# Mutating an antibody Fv against interleukin-3

A lysine projects from a helix of interleukin-3 into a cluster of acidic and hydroxyl-bearing side chains on an antibody's heavy chain. With a charged tip and a long hydrocarbon stem, lysine offers a binder both a polar partner and a surface to pack against. The target here is interleukin-3 from the lar gibbon, Hylobates lar, and the binder is an Fv, a pair of heavy and light variable domains.

Target sequence: APMTQTTSLKTSWVNCSNMIDEIITHLKQPPLPLLDFNNLNGEDQDILMENNLRRPNLEAFNKAVKSLQNASAIESILKNLPPCLPMATAAPTRHPIRIKDGDWNEFRRKLKFYLKTLENEQAQQMTLSLEIS

Starting Fv: VH: EVQLVQSGAEVKKPGSSVKVSCKASGYTFSSYSISWVRQAPGQGLEWMGEIELASGDIYYAQKFQGRVTITADESTSTAYMELSSLRSEDTAVYYCARVEGYFTGFDYWGQGTLVTVSS VL: NFMLTQPHSVSESPGKTVTISCTRSSGSIKNYFVQWYQQRPGSAPTTVIYRYSQRPSGVPDRFSGSIDSSSNSASLTISGLKTEDEADYYCQSVDIPKHVHVFGGGTKLTVL

Co-folded model of the target and the binder:
């Protein structure tokens, strides 16, 4: 069940947001080619946003990161992310995200979308729960 | 205090290009995205594109894809928007704006740059 | 893509309260932050509400934002109307899959 204690929730999510920001900083280089800006298809977007796939998707990123050079900082932070994920409410209906081994651009495009949508969902939940009259 | 100061008004002929600058101050330039928004006379706001300085990623509205180029120079804390193959309907005020967060909106706006396209 | 629909104009007397609506055509509004911008004639826009309901520093608390999931809409409410509030107001949100910012058509507020 989601937590309703605002002080504890704010402190826990600040730590999660900091980890996400640190990963994004490591994904910065090199800039993605212009043609890749719209190259994340709708099926992959749906998979990356699905609550019940958040943990299986993180496992897919943990596997994929091992095939990348100079990604040990990302790997170490990813291992600390599980407490930041929402609880699954049902068995997933689809396979987890697929990432081609050794493909840095695919890895970072998918991971950035995964992390930024997670961060946005939590920010929205926090904002809506703090509007208690 | 955050400021976005844009280059001055321009008068251009059809078929030419214009490059508008947006100099940022009062914050860590590389930590925020910059969007470009235009407004034709008497019309509403229209988003053109965005550069995310933290990642180097650039996003364009489909309408402007192929005609707009957004760049930045971190050493001068300046963002640029270049629009090519200008037409009379490109006459507008062009704004830069700082993006507050990811998937949100704009917290600070430049003063605007009027670009007039006439023969 | 989705659209944000605003009334073309609203008017109200000084001291009264006005509400400007912003209806999202597809996708649930509680999944996509809404911002509000004020633009006085001849001036650049300024942000009056971000993330549904947050006020930037310097924006008076008579400006407030809210959402209503049942109508899939956001609202900007301005109480204690002043003549200086006469302006155009735009809502905005992001199409997350495409990373595209979408503006509503704008609402002209007249303070009579």
């Amino acid at each position: 069940a989601p937590m309703t204690q605002t002080t504890s929730l704010k402190t826990s999510w600040v730590n999660c947001s900091n980890m996400i920001d640190e990963i994004i900083t490591h994904l910065k280089q090199p800039p993605l080619p212009l043609l890749d800006f719209n190259n994340l298809n709708g099926e992959d977007q749906d998979i990356l946003m699905e609550n019940n796939l958040r943990r299986p998707n993180l496992e897919a990123f943990n596997k994929a990161v091992k095939s990348l050079q100079n990604a040990s900082a990302i790997e170490s932070i990813l291992k600390n992310l599980p407490p930041c994920l929402p609880m699954a409410t049902a068995a997933p209906t689809r396979h987890p995200i697929r990432i081609k081994d050794g493909d840095w651009n695919e890895f970072r495009r998918k991971l950035k979308f995964y992390l930024k949508t997670l961060e946005n969902e939590q920010a929205q939940q926090m904002t809506l729960s703090l509007e208690i009259s | 205090e955050v400021q976005l100061v844009q280059s001055g008004a321009e008068v251009k002929k059809p078929g030419s290009s214009v490059k508008v600058s947006c100099k940022a101050s009062g914050y860590t330039f590389s930590s925020y995205s910059i969007s470009w928004v235009r407004q034709a006379p008497g019309q509403g706001l229209e988003w053109m594109g965005e550069i995310e300085l933290a990642s180097g990623d650039i996003y364009y509205a489909q309408k402007f894809q192929g005609r707009v180029t957004i760049t930045a120079d971190e050493s001068t804390s300046t963002a640029y928007m270049e629009l090519s193959s200008l037409r009379s309907e490109d006459t507008a005020v062009y704004y830069c704006a700082r993006v507050e967060g990811y998937f949100t909106g704009f917290d600070y706006w430049g003063q605007g740059t009027l670009v007039t396209v006439s023969s | 893509n989705f659209m944000l629909t605003q009334p073309h104009s609203v008017s109200e007397s000084p001291g009264k309260t006005v509400t400007i609506s912003c209806t999202r055509s597809s996708g649930s509004i509680k999944n996509y932050f809404v911002q509000w911008y004020q633009q006085r004639p001849g001036s650049a826009p300024t942000t009056v509400i971000y993330r549904y309901s947050q006020r930037p520093s310097g924006v008076p608390d008579r400006f407030s934002g809210s959402i209503d999931s049942s109508s899939n809409s956001a609202s900007l409410t301005i109480s204690g109307l002043k003549t200086e509030d006469e302006a155009d107001y735009y809502c905005q949100s992001v199409d997350i899959p495409k990373h595209v910012h979408v503006f509503g058509g704008g609402t002209k507020l007249t303070v009579l």

All structures and binding outcomes below are computed predictions, not measurements. Numbering is sequential along each chain, and binder residues are marked heavy or light.

In the starting model, the lysine, target K112, forms salt bridges with heavy E52 and D57 and hydrogen bonds with heavy S55 and Y59, all in CDR-H2. Heavy Y102 and F103 of CDR-H3 lie against the helix around target K116, while the light chain reaches along it from target F113 to E131. This Fv is the first running best.

## Design 1: heavy E52D + light Y32A

With heavy E52D + light Y32A, the binder is predicted to outperform the running best by a wide margin. Aspartate keeps the charge of glutamate on a shorter side chain, and the salt bridge from heavy position 52 moves from target K112 to K116. Nearby, heavy L53 gains a backbone hydrogen bond to target K28, and heavy S55 exchanges its hydrogen bond to target K112 for a backbone bond and packing.

In CDR-L1, light position 32 only grazes target Q124, whether as tyrosine or alanine. The contacts point toward CDR-H2 as the source of the gain, but neither mutation is tested alone. Both are carried forward.

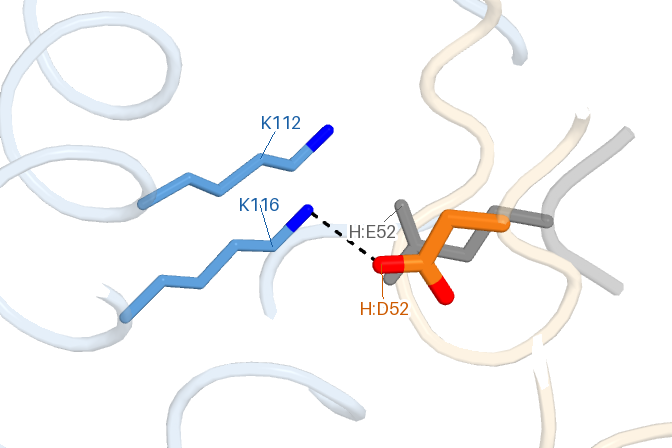
Heavy E52D beside target K112 and K116, with the old side chain gray, the new one orange and target residues blue. Throughout, dashed lines are the polar contacts of just the one model drawn; only those that persist from model to model count as bonds in the text.

## Design 2: light K30G

Predicted affinity for the light K30G variant goes down. Light K30, in CDR-L1, rests against target L128, whereas glycine only skims that residue and target Q124. New contacts from heavy I58 and Y59 to target N38 do not compensate. The lysine's stem probably supplies useful hydrophobic surface, and glycine may also loosen the loop. Light K30 stays.

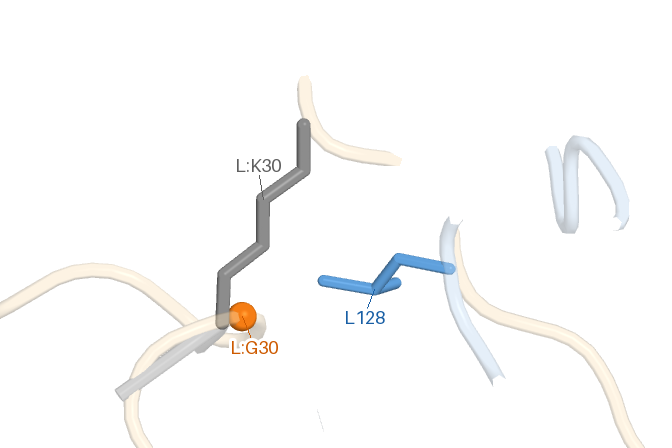
Light K30G, shown with target L128.

## Design 3: heavy D57A

The heavy D57A variant has far weaker computed binding than the running best. Heavy D57 forms salt bridges from CDR-H2 to target K112 and K116, and the methyl group of alanine can pair with neither. The mutant cannot be placed reliably on the target, so its contacts are unknown, but the lost charge pairing is a likely cause. The aspartate is retained.

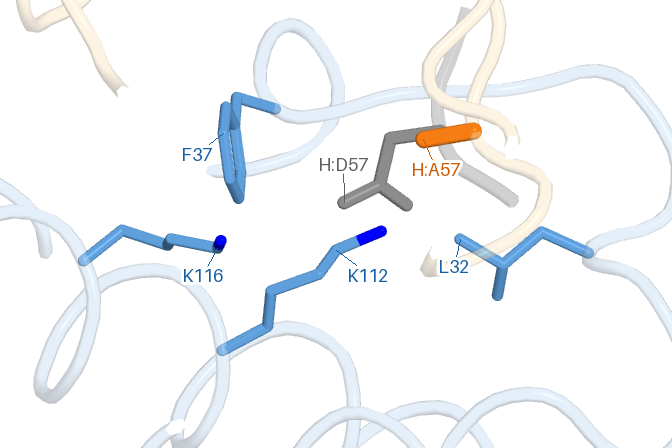
Heavy D57A with target L32, F37, K112 and K116.

## Design 4: heavy Y102A

In the model, heavy Y102A renders the binder much less sticky toward the target. This CDR-H3 tyrosine lies against target I24, K116 and E119 and makes a backbone hydrogen bond to target N120. Alanine keeps only the packing with target K116. CDR-H2 changes too: heavy D52 switches to target K112, and heavy S55 loses its hydrogen bonds to the lysines. The ring appears both to fill space between target helices and to support the neighboring polar network. The mutation is dropped.

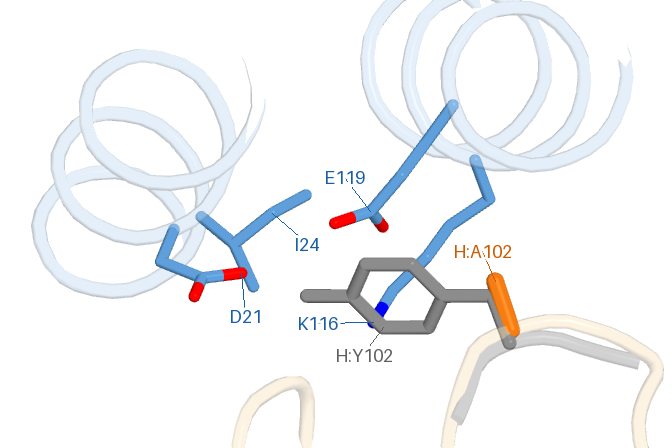
Heavy Y102A among target D21, I24, K116 and E119.

## Design 5: heavy D57M + light S53P

Carrying heavy D57M + light S53P, the binder is expected to fall far short of the running best. Methionine lacks the charge that pairs heavy D57 with target K112 and K116. Light S53 has only marginal contact with target E131, but proline could distort the CDR-L2 backbone. The model finds no dependable binding arrangement. The result agrees with that of heavy D57A, although the effect of the proline cannot be separated out. Neither mutation is kept.

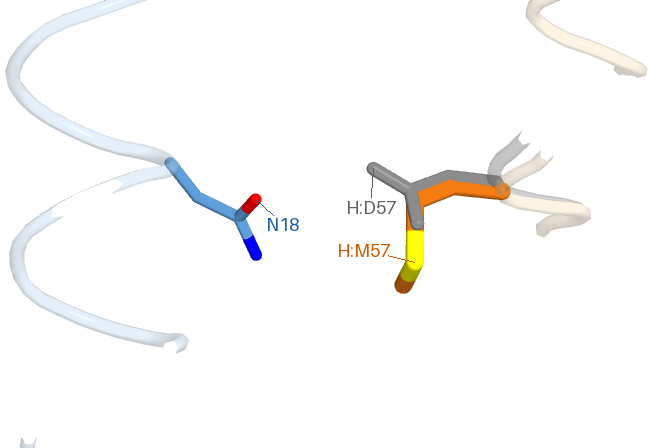
Heavy D57M near target N18, with the old binder laid onto the new pose.

## Design 6: heavy L53N + light A32F

Predicted affinity for heavy L53N + light A32F drops sharply. Heavy L53 makes its hydrogen bond to target K28 through the backbone, so asparagine could in principle preserve it. Light A32 scarcely reaches target Q124, and phenylalanine returns a bulky ring to that position. Crowding in CDR-L1 or a changed CDR-H2 shape is possible, but the modeled complex is too uncertain for contacts to explain the loss. The running best is unchanged.

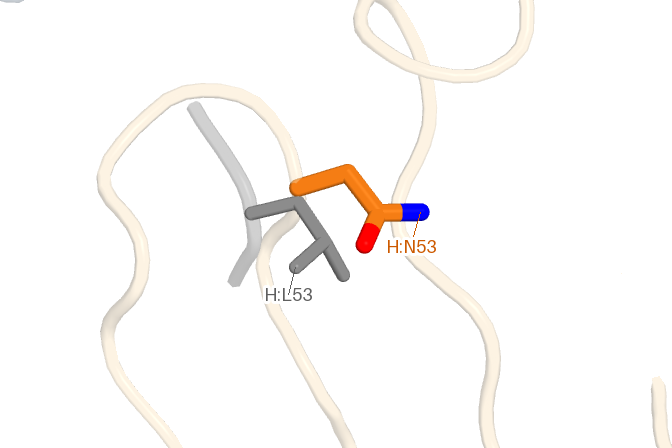
Heavy L53N, with no target residue close enough to be drawn.

## Design 7: light F33L

For light F33L, modeled binding is far weaker than that of the running best. Light F33, in CDR-L1, covers target A123, Q124 and T127. Leucine is also hydrophobic, yet the variant has no trustworthy placement on the target. A flat ring probably fits this patch of helix in a way that a smaller, branched side chain cannot. Phenylalanine remains.

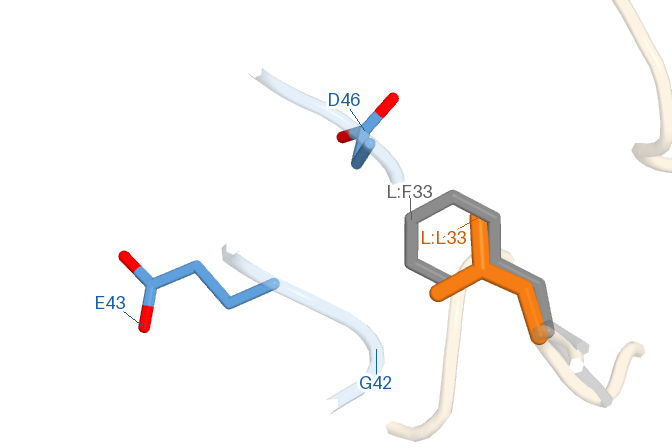
Light F33L with target G42, E43 and D46, the old binder superimposed on the new pose.

## Design 8: heavy S55D

Heavy S55D is predicted to make the binder stickier toward the target. The CDR-H2 serine contacts target K112 and forms a hydrogen bond to target K116. Aspartate turns the latter into a salt bridge and packs against target I24 and K112, though without the serine's backbone bond.

There are other trades: heavy D57 gives up its bridge to target K116, light Y52 leaves target L128, and light I96 leaves target M49. Extra negative charge beside the lysines seems to outweigh these losses. Heavy S55D joins heavy E52D + light Y32A in the running best.

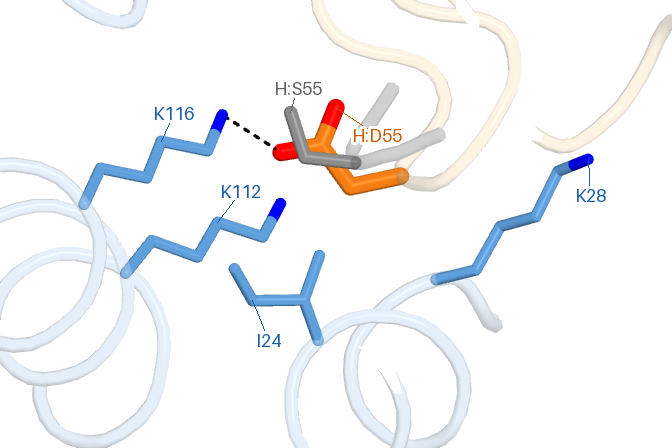
Heavy S55D with target I24, K28, K112 and K116.

## Design 9: light R51L

With light R51L, the binder is computed to underperform the running best severely. Light R51, in CDR-L2, merely brushes target A123 and T127, and the leucine variant yields no reliable complex. Direct contacts do not explain so large an effect. The arginine may instead help position the surrounding loops, and it is left in place.

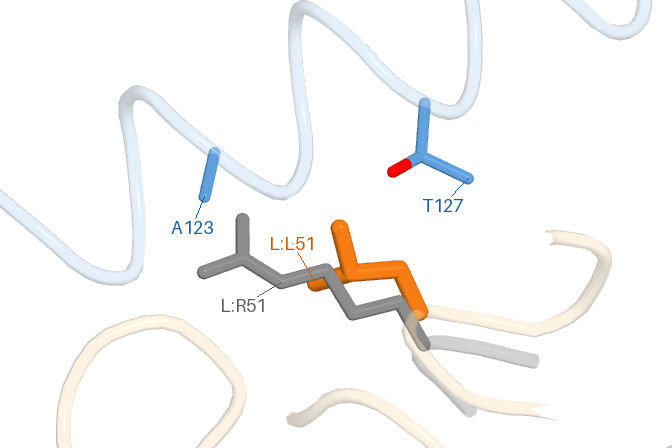
Light R51L beside target A123 and T127.

## Design 10: heavy Y102R

Predicted affinity falls for heavy Y102R. In the running best, the tyrosine now also forms a hydrogen bond to target D21. Arginine makes salt bridges with target D21 and E119, but loses the packing against target I24 and the backbone bond to target N120. It also brings a positive charge close to target K116. Repulsion and the missing ring plausibly cost more than the salt bridges return, so tyrosine stays.

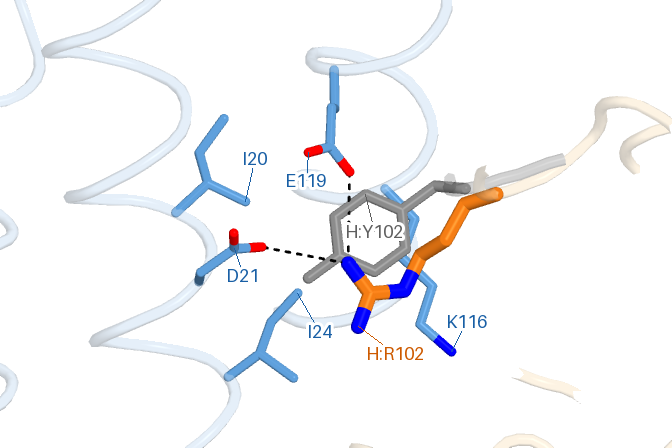
Heavy Y102R among target I20, D21, I24, K116 and E119.

## Design 11: light I96Y

The light I96Y variant is expected to bind far more weakly than the running best. Light I96, in CDR-L3, sits at the edge of contact with target F113, T117 and N120. Tyrosine reaches farther, packing against target M49 and T117 and forming a hydrogen bond to target E121.

Across the interface, however, target K28 loses its backbone bond with heavy L53 and its salt bridge with the framework residue heavy E74, while heavy D55 leaves target I24. The larger side chain may shift the whole Fv, gaining local contacts at the expense of distant ones. It is not carried forward.

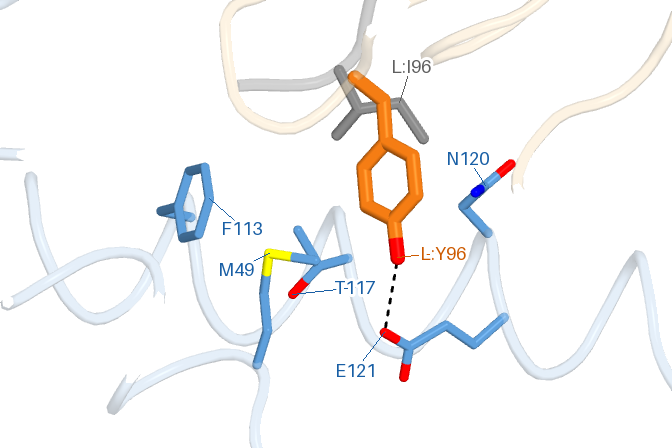
Light I96Y with target M49, F113, T117, N120 and E121.

## Design 12: heavy Y102F

In the model, heavy Y102F leaves the binder slightly less sticky. Phenylalanine preserves the packing against target I24, K116 and E119 and the backbone bond to target N120, but has no hydroxyl to offer target D21. Read alongside the alanine and arginine variants, this suggests that the ring provides most of the benefit and the hydroxyl adds a little. Tyrosine is kept.

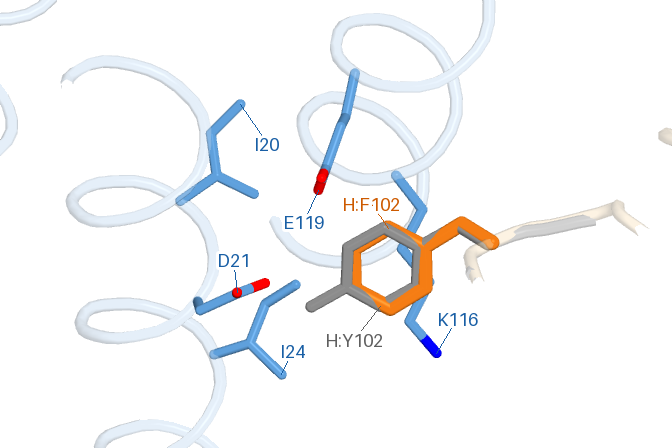
Heavy Y102F among target I20, D21, I24, K116 and E119.

## Design 13: light A32N

With light A32N, the binder is predicted to outperform the running best slightly. Where alanine hardly meets target Q124, asparagine forms a hydrogen bond to target N120. Heavy F103 and light I96 also gain packing against target F113. A compact amide seems to suit this polar spot, reaching a partner without the bulk of an aromatic ring. The mutation is carried forward.

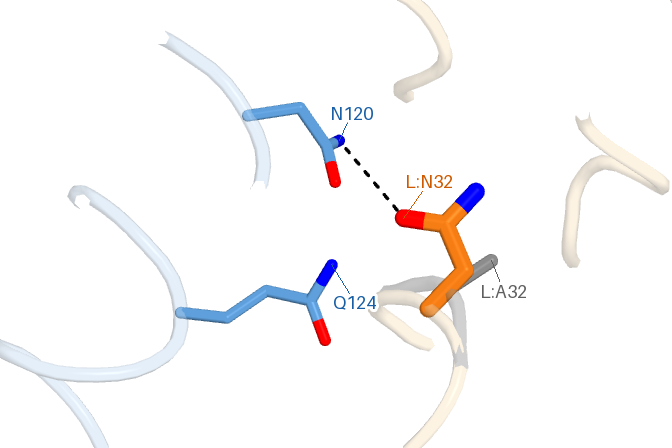
Light A32N beside target N120 and Q124.

## Design 14: heavy S30Q

Predicted affinity for heavy S30Q goes down. Heavy S30, in CDR-H1, makes only glancing contact with target K28, and the longer glutamine packs against it. Yet that lysine loses its bonds to heavy L53 and E74, and light I96 comes away from target F113. Despite gains at target K112 and N38, glutamine appears to displace better interactions than it creates. Serine is retained.

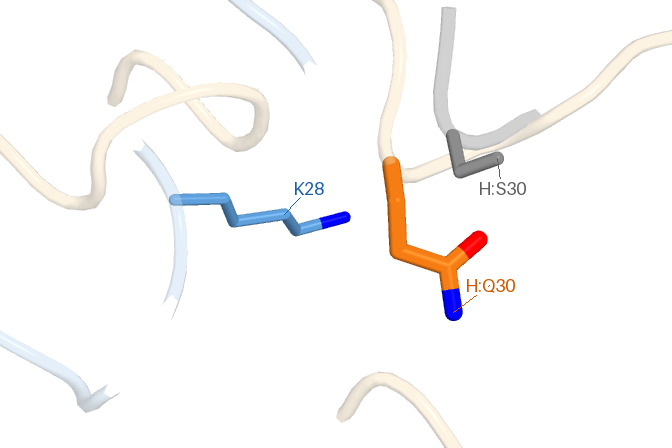
Heavy S30Q, shown with target K28.

## Heavy E52D + heavy S55D + light Y32N

Design 13 is the best of the series, with a confidently modeled interface and far stronger predicted binding than the starting Fv. Relative to the start, it carries heavy E52D + heavy S55D + light Y32N.

Final Fv: VH: EVQLVQSGAEVKKPGSSVKVSCKASGYTFSSYSISWVRQAPGQGLEWMGEIDLADGDIYYAQKFQGRVTITADESTSTAYMELSSLRSEDTAVYYCARVEGYFTGFDYWGQGTLVTVSS VL: NFMLTQPHSVSESPGKTVTISCTRSSGSIKNNFVQWYQQRPGSAPTTVIYRYSQRPSGVPDRFSGSIDSSSNSASLTISGLKTEDEADYYCQSVDIPKHVHVFGGGTKLTVL

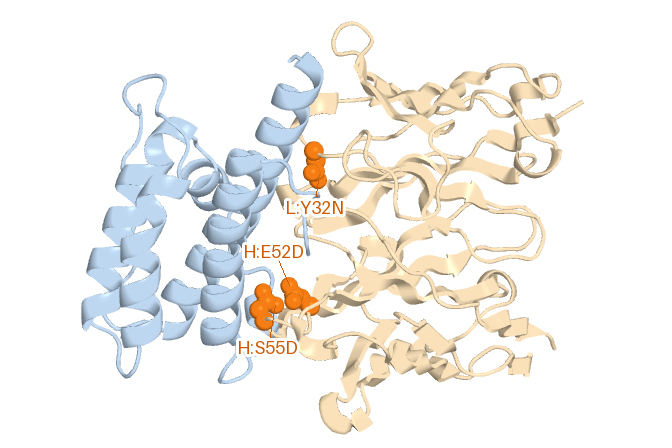
The whole final complex, with the target pale blue, the binder pale orange and side chains that differ from the start as orange spheres.

## What the target wants from a binder

The predictions favor an acidic CDR-H2, with aspartates at heavy positions 52, 55 and 57 facing target K112 and K116. Along the helix they favor aromatic rings: tyrosine at heavy 102, with phenylalanine a close second, and phenylalanine at light 33 over target A123 and Q124. Heavy F103 also packs centrally, though it is never varied. Asparagine at light 32 adds a small predicted benefit at target N120.

The models disfavor removing the charge at heavy 57, replacing the rings at heavy 102 or light 33 with nonaromatic side chains, and exchanging light K30 for glycine or light R51 for leucine. They also disfavor the larger side chains tried at light 96 and heavy 30, where new local contacts come with the loss of the bonds holding target K28 to heavy L53 and E74.